# A helical minibinder against a bacterial HPr protein

A binder at this site on a bacterial HPr family phosphocarrier protein must cover a patch of exposed leucine, isoleucine, valine and methionine side chains without stranding the polar groups around it. Burying nonpolar surface is generally favorable, but the neighboring arginine, serine and glutamine need to keep their water or find new partners. Every structure described here is a prediction, and every outcome is computed from such structures rather than measured.

Target sequence: MNTAKREVKVVNASGMHLRPAAAFVQTANKHKGCDIFVTRDGQRVNGKSIMGLVMLAAAKDTVLMIECNGEGANNALEELCLLIENKFGIDS

Starting binder sequence: SSFSSGKKSAKQKKLEAKLDKMFDKFEKEAKEAKKLKMSVDEGDEEGRKEILKKFKKLEKMFQEILKIMDELDN

The 74-residue binder meets the target with two helices. On the first, Asp20 forms a salt bridge with target Arg19, while Phe23, Phe26, Glu27 and Lys34 lie across the nonpolar patch. On the second, Phe55, Leu58 and Phe62 add nonpolar contacts, Glu59 hydrogen-bonds to target Ser49, and Leu66, Met69 and Asp73 gather around target Gln26.

Edits always refer to binder residues. Each design is built from and compared with the running best, which is initially the starting sequence.

## Phe23Trp and Phe62Leu

Combining Phe23Trp with Phe62Leu is predicted to be strongly deleterious. Originally, Phe23 rests against target Leu18, Arg19 and Ala22, and Phe62 against target Ala22, Val25 and Ile50. Enlarging one ring and removing the other may spoil the fit, but the model finds no reliable placement for the binder, so new contacts cannot be assigned.

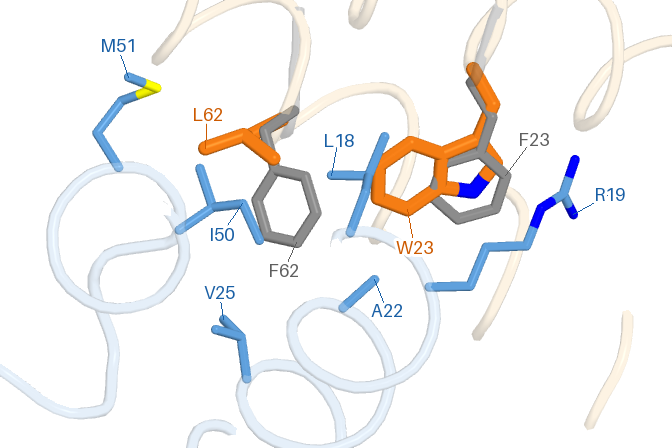
Phe23Trp and Phe62Leu, laid onto the earlier pose near target Leu18, Arg19, Ala22, Val25 and Ile50, with old side chains gray, new ones orange and target residues blue. Here and below, any dashes link polar atoms that lie close in one sampled model; a bond that most other predictions lack is treated as absent in the text.

## Leu58Ile, Phe62Gln and Met69Asp

With Leu58Ile, Phe62Gln and Met69Asp, the design is a poorer predicted binder. Ile58 still touches target Met51. Gln62 hydrogen-bonds to the backbone of target Lys48 and Ile50 but gives up Ala22 and Val25, and Asp69 only grazes target Gln26. That glutamine loses its hydrogen bond to binder Asp73 and gains a backbone one involving Leu66. The new polar contacts may not repay the lost packing.

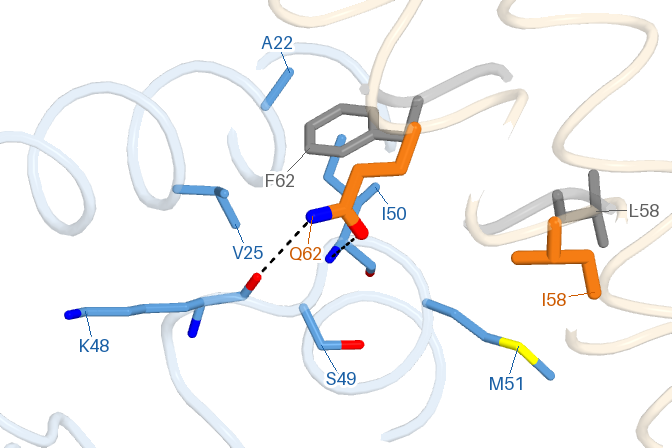
Phe62Gln and Leu58Ile beside target Ala22, Val25, Lys48, Ile50 and Met51.

## Phe23Leu, Lys34Glu and Phe55Leu

Phe23Leu, Lys34Glu and Phe55Leu are together predicted to destabilize the complex greatly. Leu23 keeps target Leu18 and Arg19 but no longer reaches Ala22, Glu34 loses the lysine's contact with target Met55, and Leu55 hardly meets target Met51. All three replacements offer less hydrocarbon surface, which probably leaves the patch less well covered.

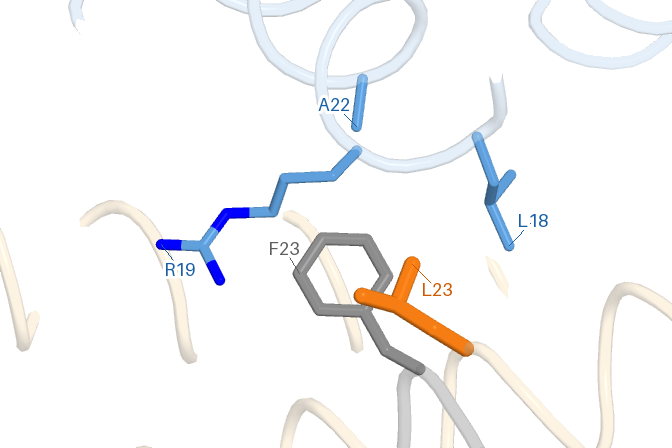
Phe23Leu with target Leu18, Arg19 and Ala22.

## Phe23Tyr and Glu59Tyr

The pair Phe23Tyr and Glu59Tyr is predicted to be deleterious. Tyr23 retains the phenylalanine's contacts with target Leu18, Arg19 and Ala22, whereas Tyr59 loses the hydrogen bond to target Ser49 and finds no lasting partner. That loss is the visible change, although the added hydroxyl at 23 could also carry a cost.

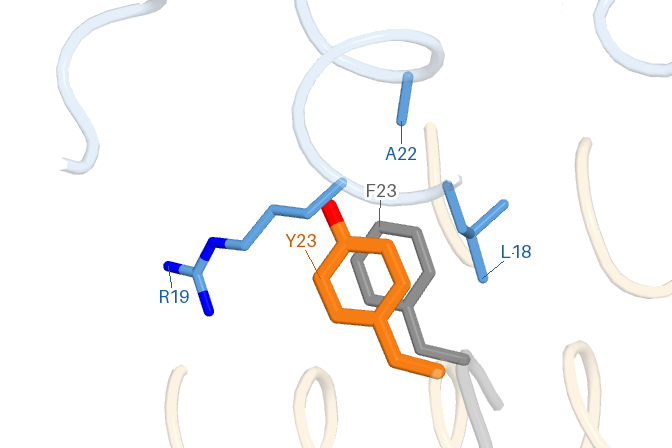
Phe23Tyr against target Leu18, Arg19 and Ala22.

## Phe26Met and Glu59Gln

Introducing Phe26Met and Glu59Gln gives a poorer predicted binder. Phe26 spans target Leu18, Ile50 and Met51, while Met26 reaches only the first two. Gln59 fails to hold target Ser49 despite resembling glutamate in shape, which suggests that a charged carboxylate is the better acceptor for this hydroxyl.

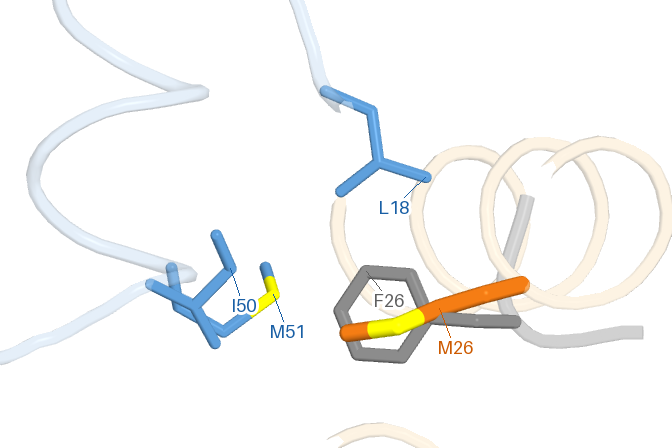
Phe26Met near target Leu18, Ile50 and Met51.

## Phe26Met, Phe62Glu and Asp73Asn

Taken together, Phe26Met, Phe62Glu and Asp73Asn are predicted to be neutral, and the running best stands. Met26 now touches target Leu18 and Met51, and Asn73 loses the hydrogen bond to target Gln26. Glu62 leaves target Ala22 and Val25, lying instead against Ser49 and Ile50 and hydrogen-bonding to the Ile50 backbone. Binder Leu66 also reaches Ile50, so the gains may offset the losses.

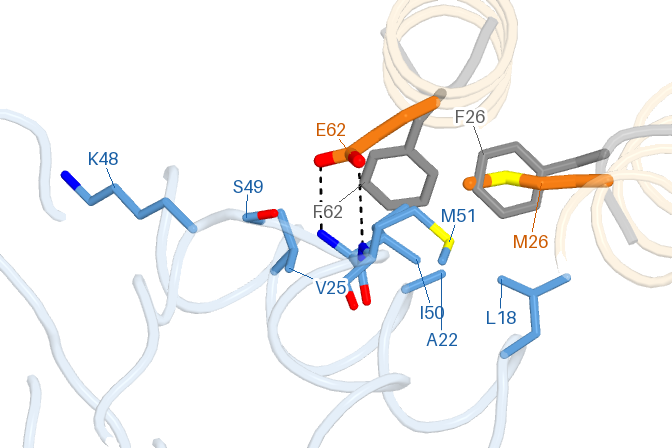
Phe62Glu and Phe26Met among target Leu18, Ala22, Val25, Ser49, Ile50 and Met51.

## Phe23Tyr, Phe62Ile and Met69Leu

A design carrying Phe23Tyr, Phe62Ile and Met69Leu is a far poorer predicted binder. No trustworthy arrangement of the complex emerges. All three original residues touch target Ala22, and Met69 also engages Gln26, so reshaping them at once may disrupt the fit against this target helix.

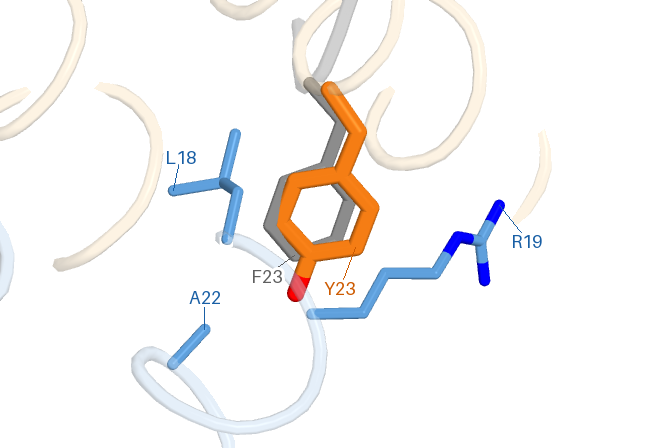
Phe23Tyr alongside target Leu18, Arg19 and Ala22.

## Phe26Leu and Phe62Met

The combination of Phe26Leu and Phe62Met is predicted to be neutral and is not carried forward. Of the ring's three partners, Leu26 keeps only target Leu18. The binder shifts, however, with Met62 leaving target Ala22 and Val25 to cover Ile50 and Met51, and Leu66 joining it on Ile50. The second helix appears to take over the surface that the first releases.

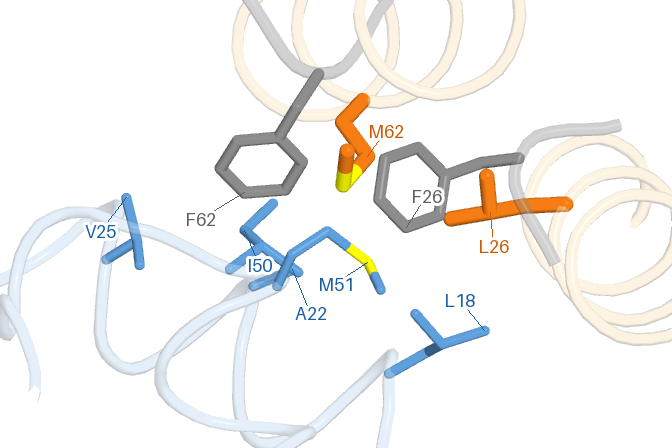
Phe62Met and Phe26Leu with target Leu18, Ala22, Val25, Ile50 and Met51.

## Phe23Leu and Phe55Leu

Phe23Leu with Phe55Leu is predicted to destabilize the complex. Leu23 again misses target Ala22, although Leu55 maintains contact with target Met51. The penalty is smaller than in the earlier design that also carried Lys34Glu. In this background, therefore, lysine is favored over glutamate at 34, plausibly because its longer hydrocarbon stem can lie against target Met55.

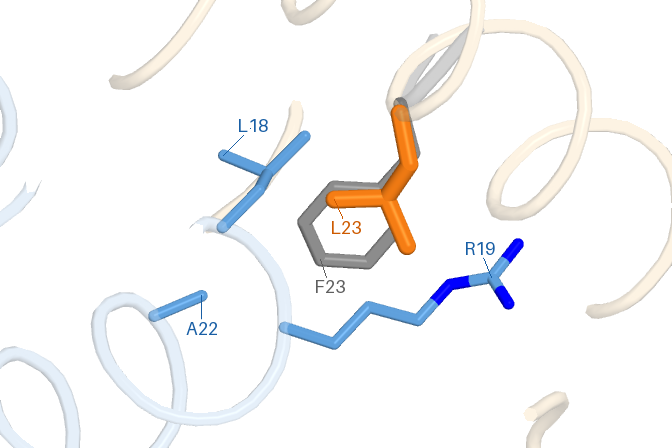
Phe23Leu facing target Leu18, Arg19 and Ala22.

## Glu27Trp and Asp73Tyr

Making the edits Glu27Trp and Asp73Tyr is predicted to be deleterious. Trp27 touches target Leu18, as the glutamate does, and acquires no further partner. Tyr73 forfeits the hydrogen bond to target Gln26. The added aromatic bulk seems to bring little in exchange for that polar contact.

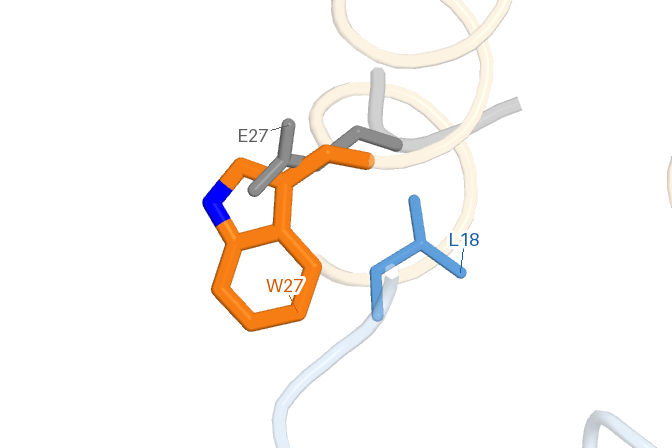
Glu27Trp next to target Leu18.

## Leu19Ala, Phe26Leu and Glu59Asp

Leu19Ala, Phe26Leu and Glu59Asp yield a much poorer predicted binder. Leu26 loses target Ile50 and Met51, and in this design the shorter Asp59 does not hold target Ser49. Binder position 19 has no persistent target contact before or after, so any effect of the alanine would be indirect, perhaps through packing within the binder.

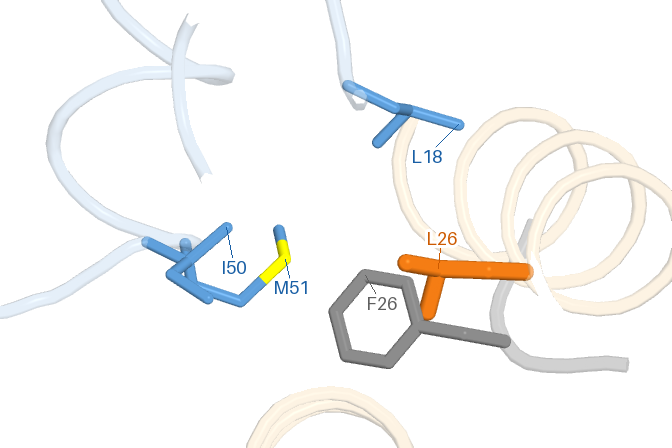
Phe26Leu with target Leu18, Ile50 and Met51.

## Phe23Ile, Phe26Tyr and Glu27Asp

The set Phe23Ile, Phe26Tyr and Glu27Asp is predicted to be severely destabilizing. All three positions originally touch target Leu18, and after editing the binder cannot be placed with confidence. Branching at 23, a hydroxyl at 26 and a shorter chain at 27 could each disturb that cluster, but their effects cannot be separated.

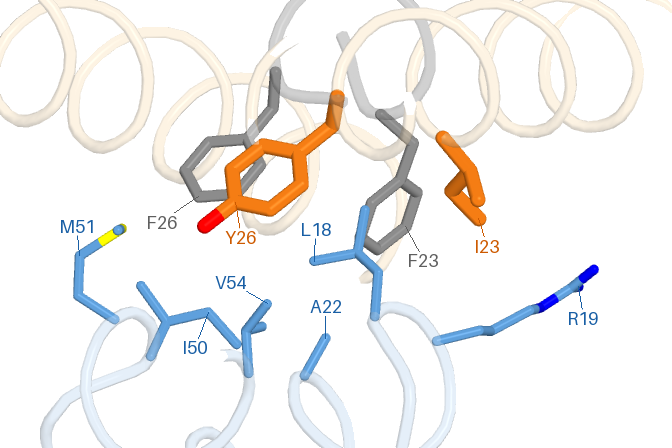
Phe26Tyr and Phe23Ile around target Leu18, Arg19, Ala22, Ile50 and Met51.

## Glu16Asp, Phe26Leu and Lys34Phe

Glu16Asp, Phe26Leu and Lys34Phe are jointly predicted to be deleterious. Position 16 has no regular target partner in either form. Phe34 keeps target Met55 and adds Met51, but Leu26 again retreats to target Leu18. The new ring evidently does not outweigh the costs of this combination.

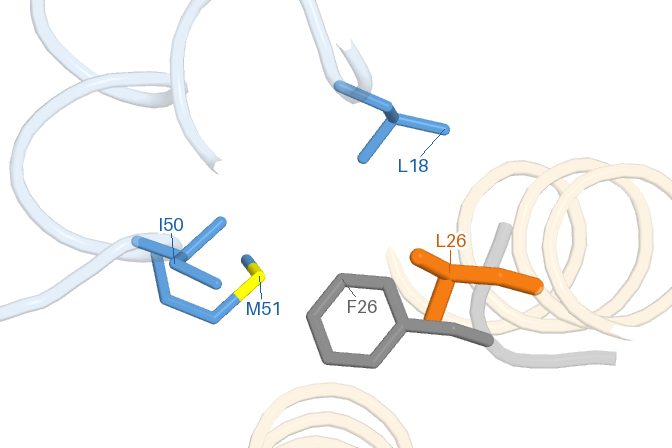
Phe26Leu shown with target Leu18, Ile50 and Met51.

## Leu66His and Met69Ile

With Leu66His and Met69Ile, the complex is predicted to be strongly destabilized, and its geometry is uncertain. Originally both residues lie against target Gln26, and Met69 also reaches Ala22. A polar ring and a shorter, branched side chain may follow this surface less well than leucine and flexible methionine.

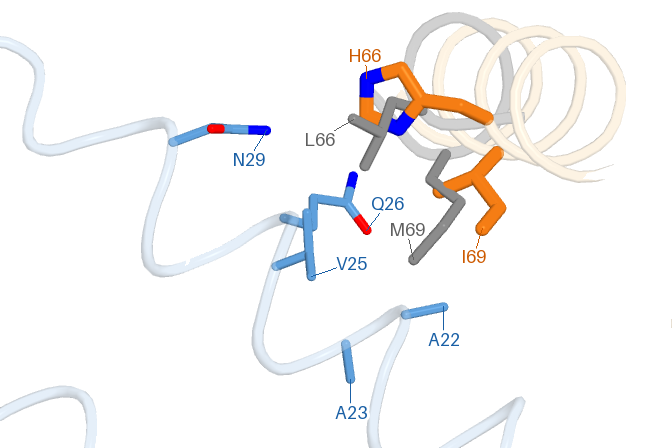
Met69Ile and Leu66His near target Ala22, Val25, Gln26 and Asn29.

## Lys37Leu and Phe62Lys

Pairing Lys37Leu with Phe62Lys produces a far poorer predicted binder, with no dependable binding mode. Lys37 only brushes target Met55, so position 62 is the likelier cause. Glutamate there finds a backbone NH partner at target Ile50, whereas lysine cannot accept such a bond and would bring an unpaired charge toward nonpolar surface.

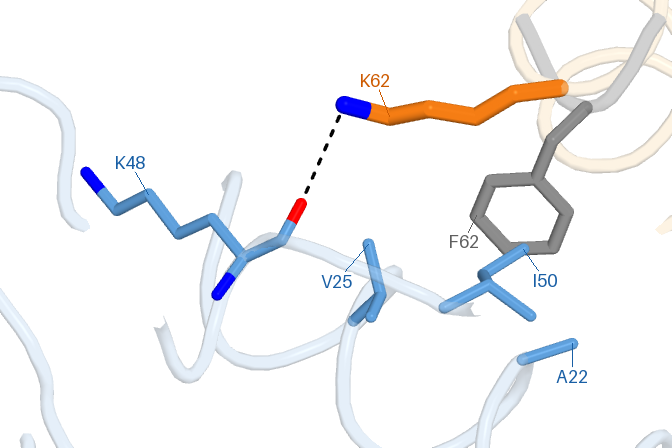
Phe62Lys beside target Ala22, Val25, Lys48 and Ile50.

## Phe26Leu, Lys37Arg and Glu50Lys

The edits Phe26Leu, Lys37Arg and Glu50Lys are predicted to destabilize the complex. Arg37 loses the marginal contact with target Met55, and binder position 50 has no consistent contact with either charge. Leu26 releases target Ile50 and Met51 without evident compensation, which may account for the decline.

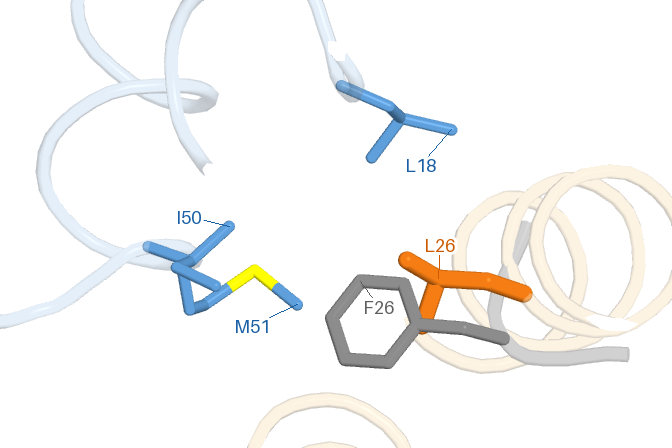
Phe26Leu in front of target Leu18, Ile50 and Met51.

## Leu58Gly and Asp70Asn

Leu58Gly together with Asp70Asn is predicted to be beneficial, and this design becomes the running best. Asp70 scarcely touches target Gln26, but Asn70, whose amide can both donate and accept, hydrogen-bonds to it. Gly58 gives up the leucine's packing on target Met51 and only skims Ile50 and Met51, while binder Glu59 now lies against target Ser49. Removing bulk may let the helix settle closer, though neither edit is tested alone.

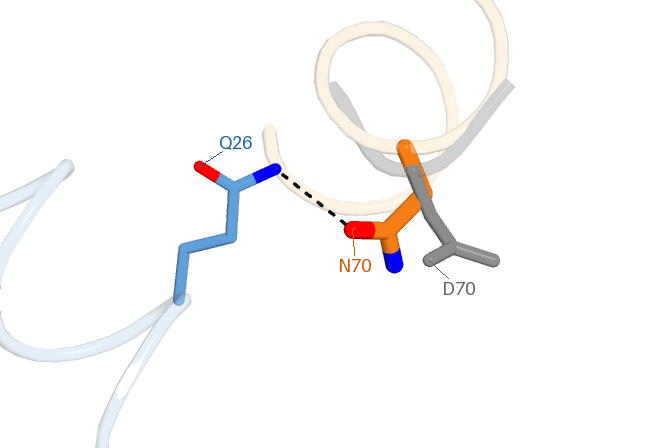
Asp70Asn with target Gln26.

## Phe23Asn, Ala33Glu and Lys34Met

Added to the running best with its Gly58 and Asn70, Phe23Asn, Ala33Glu and Lys34Met are predicted to be highly deleterious. The model no longer settles on a credible complex. Asn23 removes the ring that covers target Leu18, Arg19 and Ala22, and Glu33 puts a charge where alanine grazes target Met51 and Met55. Either could be costly, obscuring any effect of Met34 near target Met55.

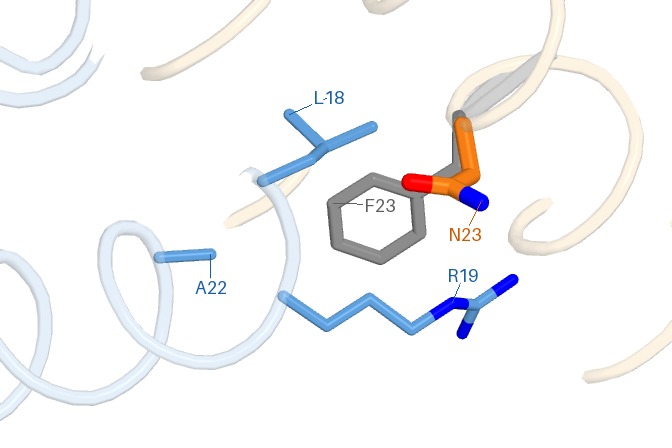
Phe23Asn, laid onto the earlier pose beside target Leu18, Arg19 and Ala22.

## Phe26Leu, Ala30Val and Glu59Asp

On the same background, Phe26Leu, Ala30Val and Glu59Asp give a better predicted binder, and all three are retained. Leu26 again touches only target Leu18. One helical turn along, however, Val30 fits against target Met51 and Val54, which alanine barely reaches. Asp59 preserves the contacts of Glu59 in the running best, hydrogen-bonding to target Ser49 and the Ile50 and Met51 backbone while touching Ser49 and Met51.

Leu26 and Asp59 fare badly in the earlier design with Leu19Ala, so context matters. Val30 may replace lost packing, and Gly58 may help the shorter acid reach its partners.

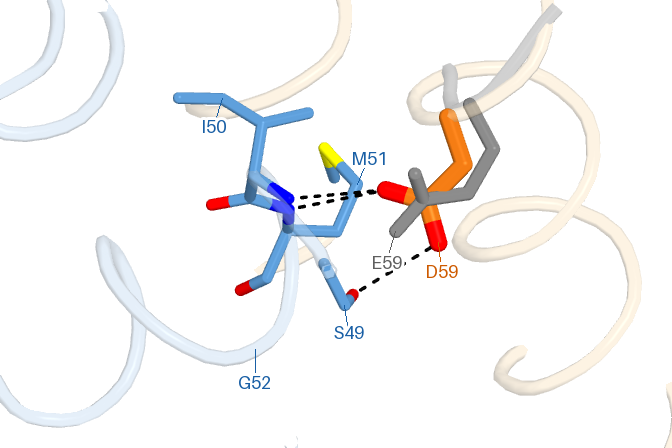
Glu59Asp beside target Ser49, Ile50, Met51 and Gly52.

## The final design

The best design overall carries Phe26Leu, Ala30Val, Leu58Gly, Glu59Asp and Asp70Asn. It is a better predicted binder than the starting sequence, and its interface is modelled with confidence.

Final binder sequence: SSFSSGKKSAKQKKLEAKLDKMFDKLEKEVKEAKKLKMSVDEGDEEGRKEILKKFKKGDKMFQEILKIMNELDN

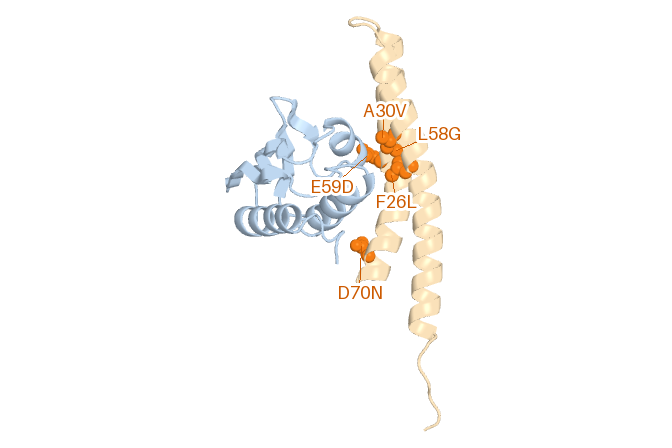
The whole final complex, with the target pale blue, the binder pale orange and side chains that differ from the start as orange spheres.

## What the target asks of a binder

The predictions favor broad nonpolar coverage of the central patch. Binder Phe23 covers target Leu18, Arg19 and Ala22, and every design that replaces it fares worse, although always with other edits. Phe62 covers target Ala22, Val25 and Ile50; methionine or glutamate there is tolerated in designs that form compensating contacts. Position 26 can shrink to leucine when another residue covers target Met51, as Val30 does in the final design, though Phe34 does not suffice. Phe55 and the stem of Lys34 complete the cover over target Met51 and Met55.

Around the patch, the predictions favor well-placed polar partners. Binder Asp20 pairs with target Arg19, and a carboxylate at 59, next to Gly58, meets target Ser49 and the adjoining backbone. Target Gln26 is held by packing from Leu66 and Met69 and hydrogen bonds from Asn70 and Asp73.

The changes to avoid, as far as these combined edits show, are replacing Phe23, placing glutamate at 34 or lysine at 62, losing the acid at 59, altering Leu66 and Met69 together, and adding aromatic bulk at the expense of a hydrogen bond.